Q: The target is a bacterial L-asparaginase: MRAIFIITIVMYGVLAGLKSRFSTCYTLCSCIRDSFSNWNLSHMSISLLITGGTIDKHYNPLNGELIFADSNIPALLEQGRCQVDFNIETVMAKDSLEMDDADRASILAACQASETSSIIITHGTDTMVETATVLSQSLQGKTVVLVGAMIPFAFKQSDALFNVGCAIGAVQCLNEGVYIAMNGQIFPWDKVVKNKAKGHFQSI
The starting nanobody is: QLQLVESGGGLVQAGGSLRLSCTASGSFDAMGWFRQGPGKEREFVAVIYGFGSEIYYVDSVKGRFTISRDNAKNTLYLQMNSLKSEDTAVYYCAAADPDSNRYSYWGKGTRVTVSS

In silico complex, binder last:
Amino acid sequence: MRAIFIITIVMYGVLAGLKSRFSTCYTLCSCIRDSFSNWNLSHMSISLLITGGTIDKHYNPLNGELIFADSNIPALLEQGRCQVDFNIETVMAKDSLEMDDADRASILAACQASETSSIIITHGTDTMVETATVLSQSLQGKTVVLVGAMIPFAFKQSDALFNVGCAIGAVQCLNEGVYIAMNGQIFPWDKVVKNKAKGHFQSI
Amino acid sequence: QLQLVESGGGLVQAGGSLRLSCTASGSFDAMGWFRQGPGKEREFVAVIYGFGSEIYYVDSVKGRFTISRDNAKNTLYLQMNSLKSEDTAVYYCAAADPDSNRYSYWGKGTRVTVSS
């Protein structure tokens, strides 16, 4: 058992004293990278792909609606004082309900073309699971975290900064695969649904 | 089956006040008042986002109209003070689809007539 797993088990596994520590450790660590020896703590490059969603919307004083303009993501990263080196690309600016198969194919192509193995995608929440499914079926060698917001970053009570902060942490720690970071939780792409009535994501 | 029902319209003299109400059949994060004057396109009047945390007005009503809501009753209000003849319109309550934030749900409207 690696030193990282042993430390984690000792701190959290004490509560499960009747079960095998190896079974608990193996389950808890199945999605986590298992070697710090390869970690470059000085710098890590992440691709950030912008696709739209409520996170990027602005109030339009001409008609009272929310519209797309310049992405909120650069301002969000600056407010968070983020020191991660990002390769930022705008793929599209759409509500996820307006996305079609060609749009999701464009997101997949952008992921495949990425020079980094760690990718964050800002995306509308409604069909985020559909995009995650498309990516999981074709993408190899990448750790991808999709993230969005229920409230635009431009608004005082937005959830955007919190969700993106979680996604940045998750993409650095997770094994290759496709994940959703919402509401303080990290979900594998096939273990999650959006609960529209409650306005949050939940496990299935 | 989501419905919005406006009430409180009527005839009022210039300089007077009127309060509109809109009852929604469900809970909406984003709601607003819109109006359509005679021979004009529909325009926004006031909107609430974030269950009341963000409030915006069109410039022509700023300082005269107050939007508010009662989240427990799913009811939106518009207090209209210092009314002018140009405020004559059919007033519509609207709610945004929480997923797209586009105003997709509309009431049938309530008529406000401001006499000089």
């Amino acid at each position: 058992m690696r030193a990282i797993f042993i430390i984690t088990i000792v701190m959290y596994g004490v509560l499960a004293g009747l079960k095998s520590r190896f079974s608990t450790c193996y389950t808890l660590c199945s999605c986590i990278r298992d070697s710090f020896s390869n970690w470059n703590l000085s710098h890590m490059s992440i691709s950030l792909l912008i696709t739209g969603g409520t996170i990027d919307k602005h109030y339009n004083p001409l008609n009272g609606e929310l519209i797309f303009a310049d992405s909120n993501i650069p301002a969000l990263l600056e407010q968070g004082r983020c020191q991660v080196d990002f390769n930022i690309e705008t793929v599209m600016a759409k509500d996820s309900l307006e996305m079609d198969d060609a749009d999701r194919a464009s997101i997949l192509a952008a992921c495949q073309a990425s020079e980094t193995s760690s990718i964050i995608i800002t995306h509308g929440t409604d069909t985020m699971v559909e995009t995650a499914t498309v990516l999981s079926q074709s993408l190899q060698g990448k750790t991808v975290v999709l993230v969005g917001a229920m409230i635009p970053f431009a608004f005082k009570q937005s959830d955007a900064l919190f969700n993106v902060g979680c996604a940045i942490g998750a993409v650095q720690c997770l094994n290759e695969g496709v994940y959703i970071a919402m509401n303080g939780q990290i979900f594998p792409w096939d273990k999650v649904v959006k609960n529209k009535a409650k306005g949050h994501f939940q496990s299935i | 089956q989501l419905q919005l029902v406006e009430s409180g319209g009527g005839l009022v003299q210039a300089g007077g006040s009127l309060r509109l109400s809109c009852t929604a059949s469900g809970s909406f994060d984003a709601m607003g008042w819109f109006r359509q004057g005679p021979g004009k396109e529909r325009e926004f009047v006031a909107v609430i986002y974030g269950f009341g945390s963000e409030i915006y007005y069109v410039d022509s009503v700023k300082g005269r109209f107050t939007i508010s809501r009662d989240n427990a009753k799913n009811t939106l209000y518009l207090q209209m003070n210092s009314l002018k003849s140009e405020d004559t319109a059919v007033y519509y309550c609207a709610a945004a689809d929480p997923d797209s934030n586009r105003y997709s749900y509309w009431g049938k409207g309530t008529r406000v007539t401001v006499s000089s």

A: Every structure and every effect on binding here comes from a model's prediction, with no assay behind it.

Q: With residues numbered sequentially along each chain, what does the binder change P98Y+D99E do?

A: It is predicted to be helpful and becomes the current lead. Binder P98 has no lasting contact, whereas tyrosine lies against target T54, L66, I151, P152 and F155, a largely hydrophobic patch, and its backbone hydrogen-bonds to target K57. The longer E99 forms hydrogen bonds with target T54, despite sitting near the target's acidic D95 and D126. Elsewhere, binder Y103 gains a hydrogen bond to target G64, and binder R102 loses its salt bridge to target E98. Neither change can be credited alone.

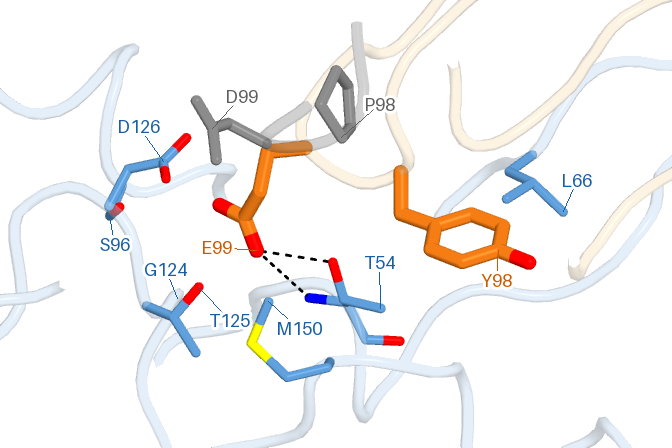
P98Y+D99E, with old side chains gray, new ones orange, and target residues including T54, L66 and D126 blue. Each close-up shows one of several predicted models, with close polar atoms joined by dashes; the text goes by what most predictions agree on, which may be fewer bonds.

Q: What about Y98E+R102K?

A: Predicted affinity is about the same, so the current lead stays. Glutamate at binder 98 trades the ring's broad contacts for one with target M150, and K102 loses arginine's faint touch on target E65. Hydrogen bonding to target T54 passes from binder E99 to binder N101. That may compensate, but the contacts do not really explain why losing the ring costs so little.

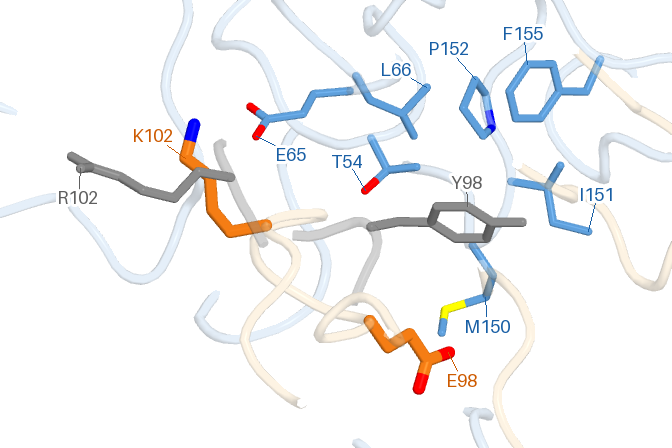
Y98E+R102K with target residues including E65, M150 and F155.

Q: How does S53D fare?

A: It is favored by the calculation and carried forward. Serine and aspartate both rest against target Q157, and the backbone of binder Y98 gains a hydrogen bond to target T54. A carboxylate may be a better partner for the glutamine's amide, though no new bond between them appears at this step.

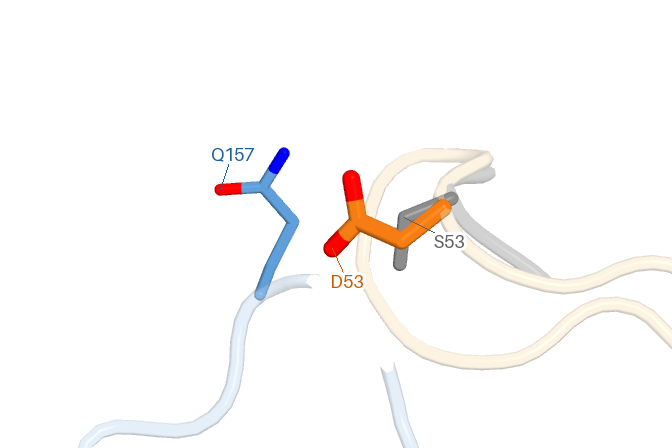
S53D beside target Q157.

Q: And E54D+Y98I?

A: The pair is predicted to be very damaging and is dropped. No reliable pose emerges, so only the old contacts can be read. Binder E54 lies against target F155 and hydrogen-bonds to the backbone of target K156, while binder Y98 covers the hydrophobic patch, now including target M150. Aspartate may be too short, or branched isoleucine a poor substitute for a flat ring.

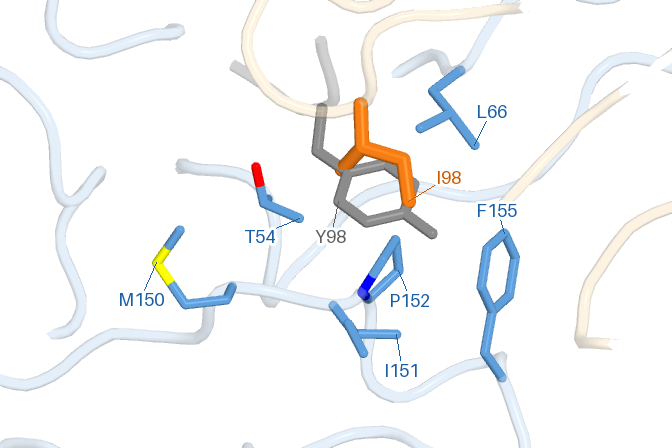
Y98I with target T54, L66, M150, I151, P152 and F155.

Q: What does Y98F do by itself?

A: Predicted affinity is lower, so tyrosine stays. Phenylalanine keeps most of the packing, but loses the contact with target M150 and the backbone hydrogen bond to target T54. Since only a hydroxyl is removed, that group plausibly helps seat the residue.

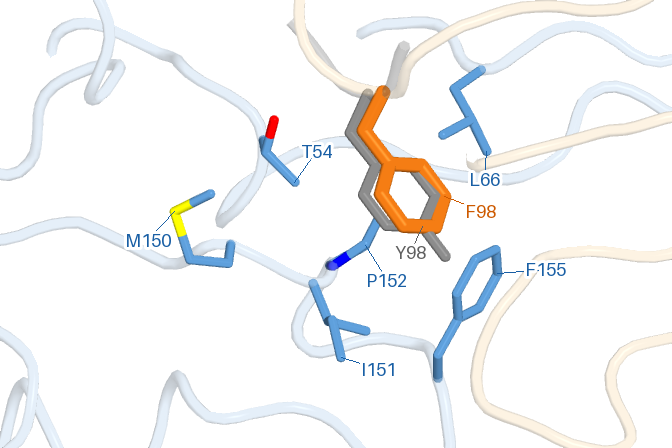
Y98F among target residues including T54, M150 and F155.

Q: What happens with D53L+Y98L?

A: It is disfavored by the calculation and set aside. Binder L53 still meets target Q157, but L98 only grazes target T54, K57, L66 and M150. Binder E99 also shifts, exchanging a hydrogen bond with target T54 for bonds to target K57 and D126. Leucine seems to fill the patch poorly, although losing the aspartate may also count.

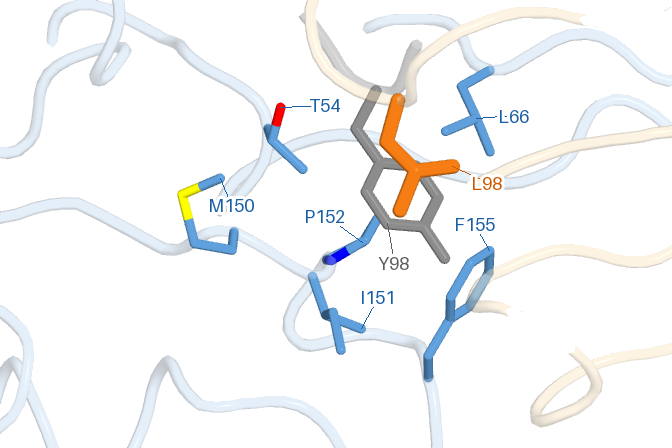
Y98L with target residues including T54, L66 and M150.

Q: How about E99V+N101V?

A: Predicted affinity is much lower, and neither valine is kept. Binder E99 hydrogen-bonds to target T54, and binder N101 to target D95 and E98. Those bonds vanish: V99 just brushes target L97 and D126, and V101 leans on target L66. Binder Y98 and S100 lose their backbone hydrogen bonds too, which suggests that this whole stretch of loop is seated less well.

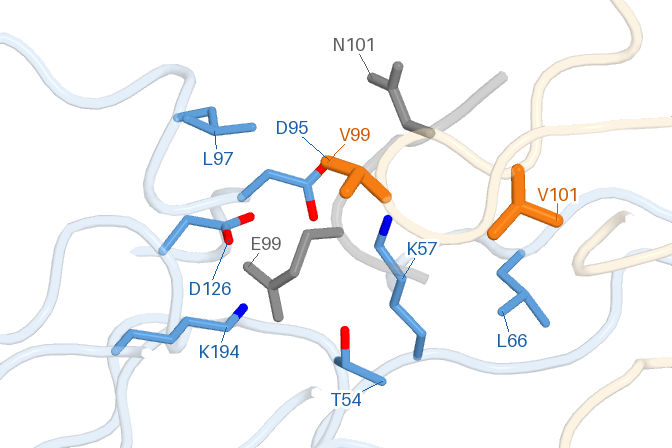
E99V+N101V with target residues including T54, L66, D95 and D126.

Q: What comes of E54L+Y103W?

A: It is predicted to be very harmful, with no dependable pose, and the current lead stands. Leucine cannot make the side-chain hydrogen bond from binder E54 to target K156. Binder Y103 fits against target G64 and E65 and bonds to the G64 backbone, an arrangement that bulkier tryptophan may not reproduce. Either change could be responsible.

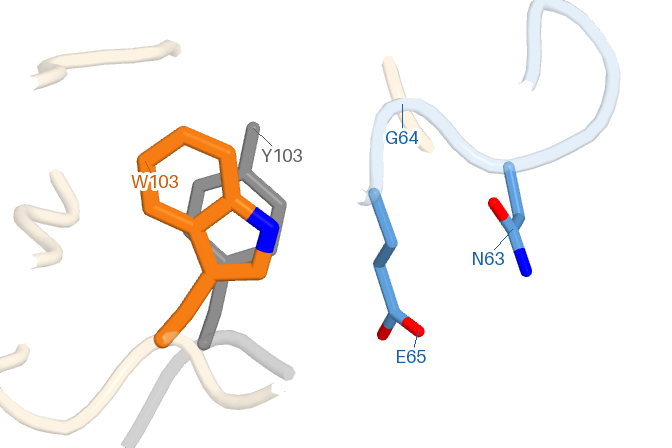
Y103W with target N63, G64 and E65.

Q: And S100D?

A: It is predicted to be harmless but brings no gain, so serine remains. Binder S100 has a backbone hydrogen bond to target K57, whereas aspartate only skims target K57 and D95. Binder Y98 also loses its backbone bond to target T54. These two bonds appear dispensable here.

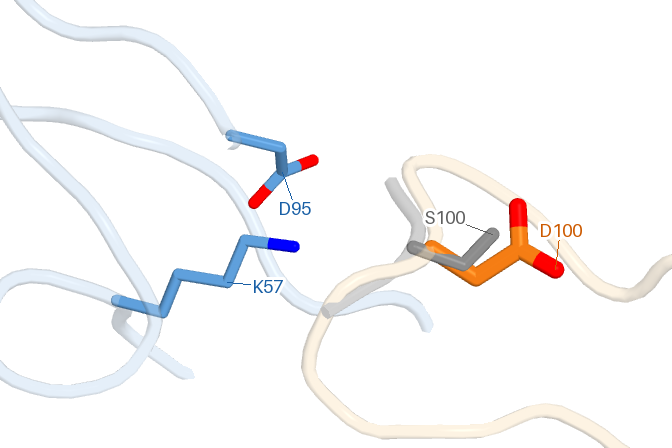
S100D near target K57 and D95.

Q: What is the effect of F51G+N101S?

A: It is predicted to be advantageous, and both changes join the current lead. Binder position 51 has no stable target contact before or after. S101 keeps the backbone hydrogen bond to target D95 and gives up asparagine's bond to target E98. The contacts do not explain the gain, and this step cannot separate the two changes.

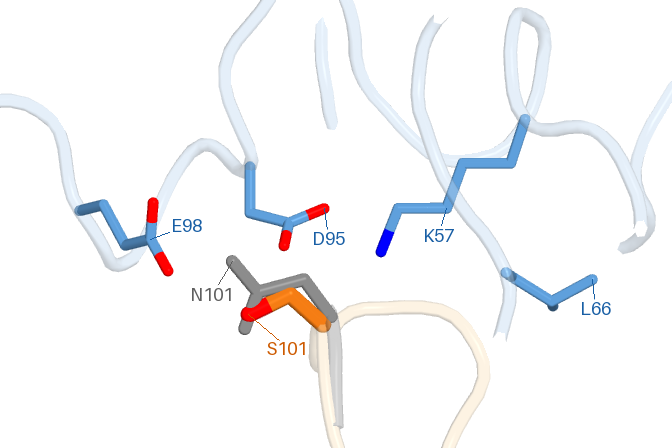
N101S with target K57, L66, D95 and E98.

Q: How does Y49F turn out?

A: It is predicted to be tolerated, with no advantage, so Y49 is retained. Both rings nestle against target Y59, L66 and F155, and only the hydrogen bond to the backbone of target G64 disappears. Packing seems to be what matters at binder 49, whereas removing the same hydroxyl at binder 98 has a cost.

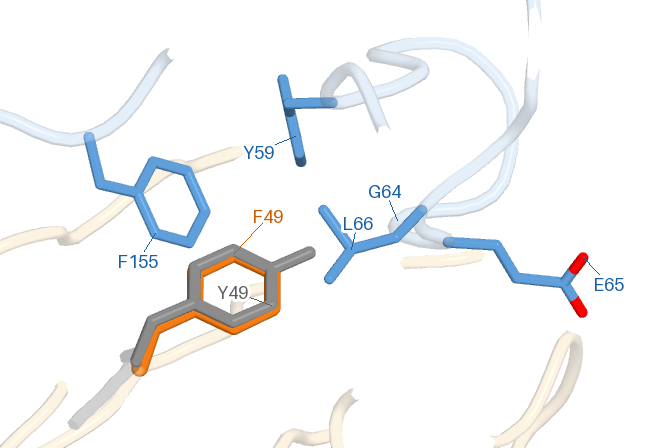
Y49F with target residues including Y59, G64, L66 and F155.

Q: What about R102G?

A: Predicted affinity is higher, and glycine is carried forward. Both residues make only glancing contact with target E65, and the arginine's salt bridge is already lost in the first step. Perhaps shedding a long, little-used side chain lets the loop settle more easily, but the contacts show no cause.

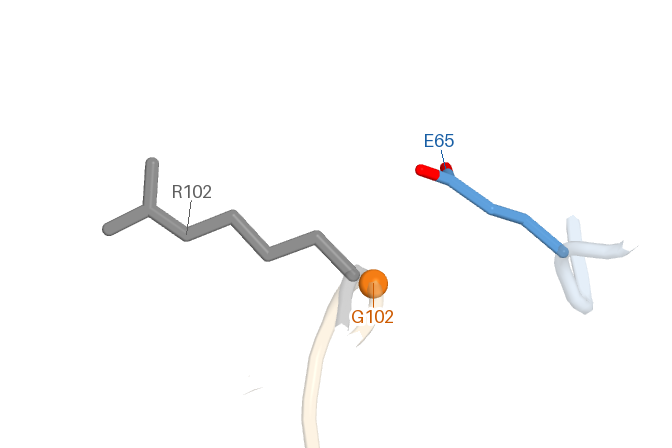
R102G beside target E65.

Q: And F28S?

A: Predicted affinity is essentially unchanged, and the current lead keeps F28. Neither residue at this binder position engages the target steadily, which fits the lack of effect.

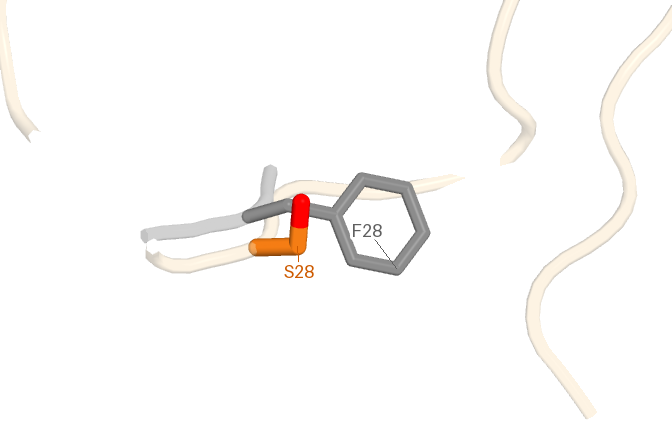
F28S, with no target residue near enough to draw.

Q: What does E99G+Y103V do?

A: It is strongly disfavored by the calculation and discarded, and the model cannot place the binder with confidence. In the current lead, E99 hydrogen-bonds to target T54 and the backbone of target T125, while Y103 bonds to the backbone of target G64. Neither glycine nor valine has a side chain able to do this, so two anchors are probably lost together.

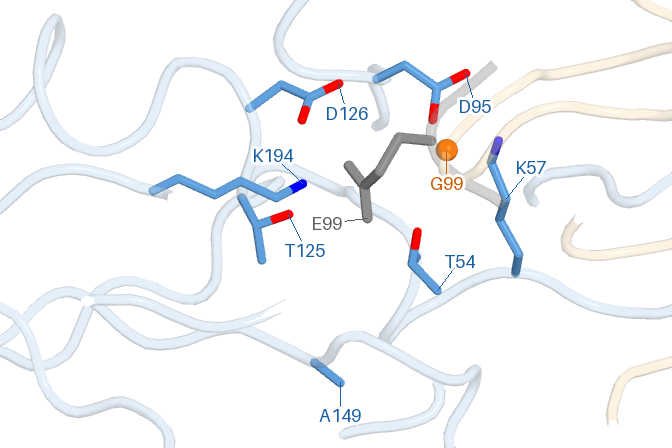
E99G laid onto the earlier design's pose, with target residues including T54, T125 and D126.

Q: How does G52A fare?

A: It is predicted to be very damaging, so glycine stays. Neither residue has a persistent target contact, yet the binder adopts a different pose. Glycine allows backbone angles and tight spaces that alanine does not, so the added methyl may reshape the loop carrying binder D53 and E54.

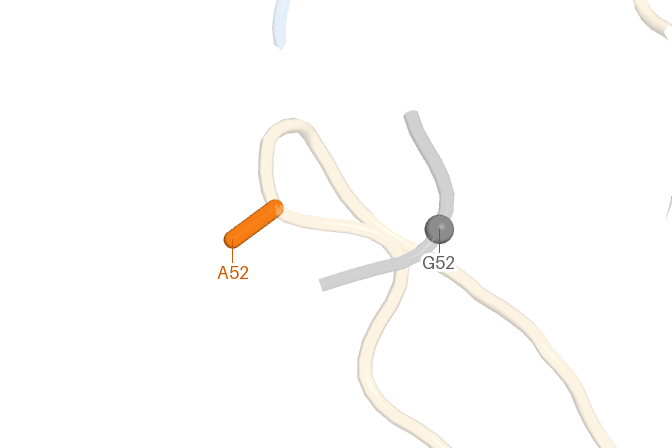
G52A, with the old binder laid onto the new pose and no target residue near enough to draw.

Q: What happens with E54I+G102N?

A: Predicted affinity is far lower, and the pair is rejected. Binder I54 still touches target F155 but loses the hydrogen bond to the backbone of target K156. N102, like glycine, hardly reaches target E65, and binder S101 regains a backbone bond to target D95. The lost K156 bond is the visible suspect, though replacing the glycine may also contribute.

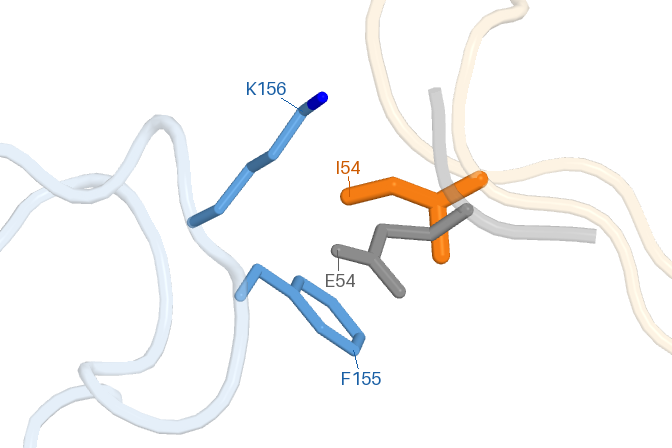
E54I beside target F155 and K156.

Q: And S101Q+Y103R?

A: It is predicted to be very harmful and is not adopted. There is no trustworthy pose to inspect. Beforehand, binder S101 lightly touches target D95 and E98, and binder Y103 sits against target G64 and E65. Flexible arginine may fail to replace the ring and its hydrogen bond, or glutamine may crowd the loop.

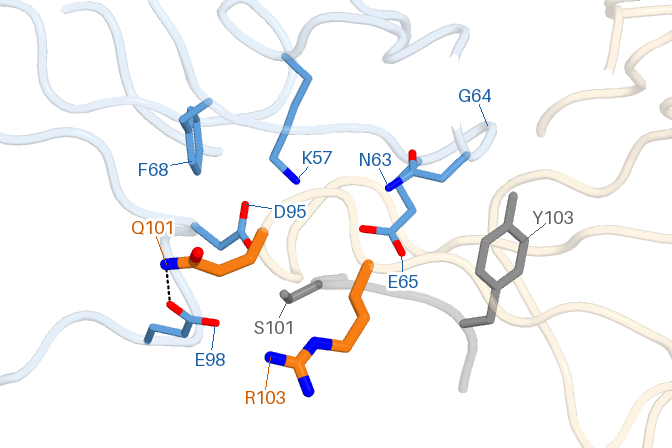
S101Q+Y103R with target residues including G64, E65, D95 and E98.

Q: Which design comes out best overall?

A: The one carrying F51G+S53D+P98Y+D99E+N101S+R102G, which the calculation strongly favors over the start and models with a confident interface. Its sequence is: QLQLVESGGGLVQAGGSLRLSCTASGSFDAMGWFRQGPGKEREFVAVIYGGGDEIYYVDSVKGRFTISRDNAKNTLYLQMNSLKSEDTAVYYCAAADYESSGYSYWGKGTRVTVSS

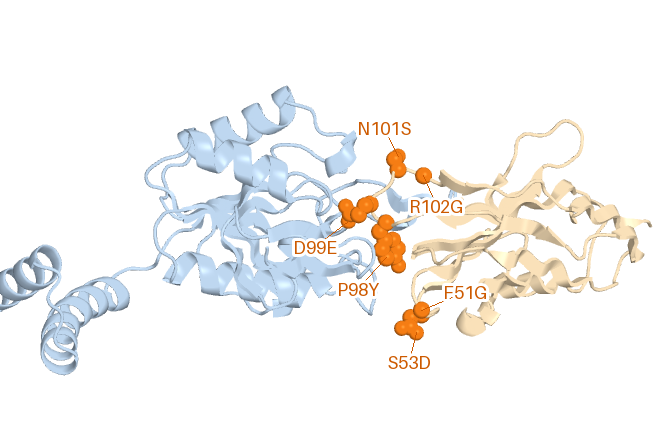
The whole final complex, with the target pale blue, the binder pale orange, and side chains that differ from the start as orange spheres.

Q: What does this target want from a binder?

A: The predictions favor aromatic packing surrounded by hydrogen bonds, many involving backbone atoms. Tyrosine at binder 98 covers target T54, L66, M150, I151, P152 and F155. Phenylalanine does less well, as do pairs containing leucine or isoleucine, yet glutamate is tolerated alongside R102K, so hydrophobicity alone is not the rule. Binder 49 accepts tyrosine or phenylalanine against target Y59, L66 and F155. Binder F44 and Y56 also contact target Y59, but are never varied.

Among polar contacts, the predictions favor binder D53, which ends up hydrogen-bonded to target Q157, binder E54 reaching target K156, binder E99 reaching target T54 and T125, and binder Y103 reaching target G64. Small residues are favored at binder 102 and, as a pair, at 51 and 101.

They argue against enlarging binder G52, even though it makes no steady contact, and against replacing binder E54, E99 or Y103. Every step that removes one of those three has much lower predicted affinity, although each also includes a second change.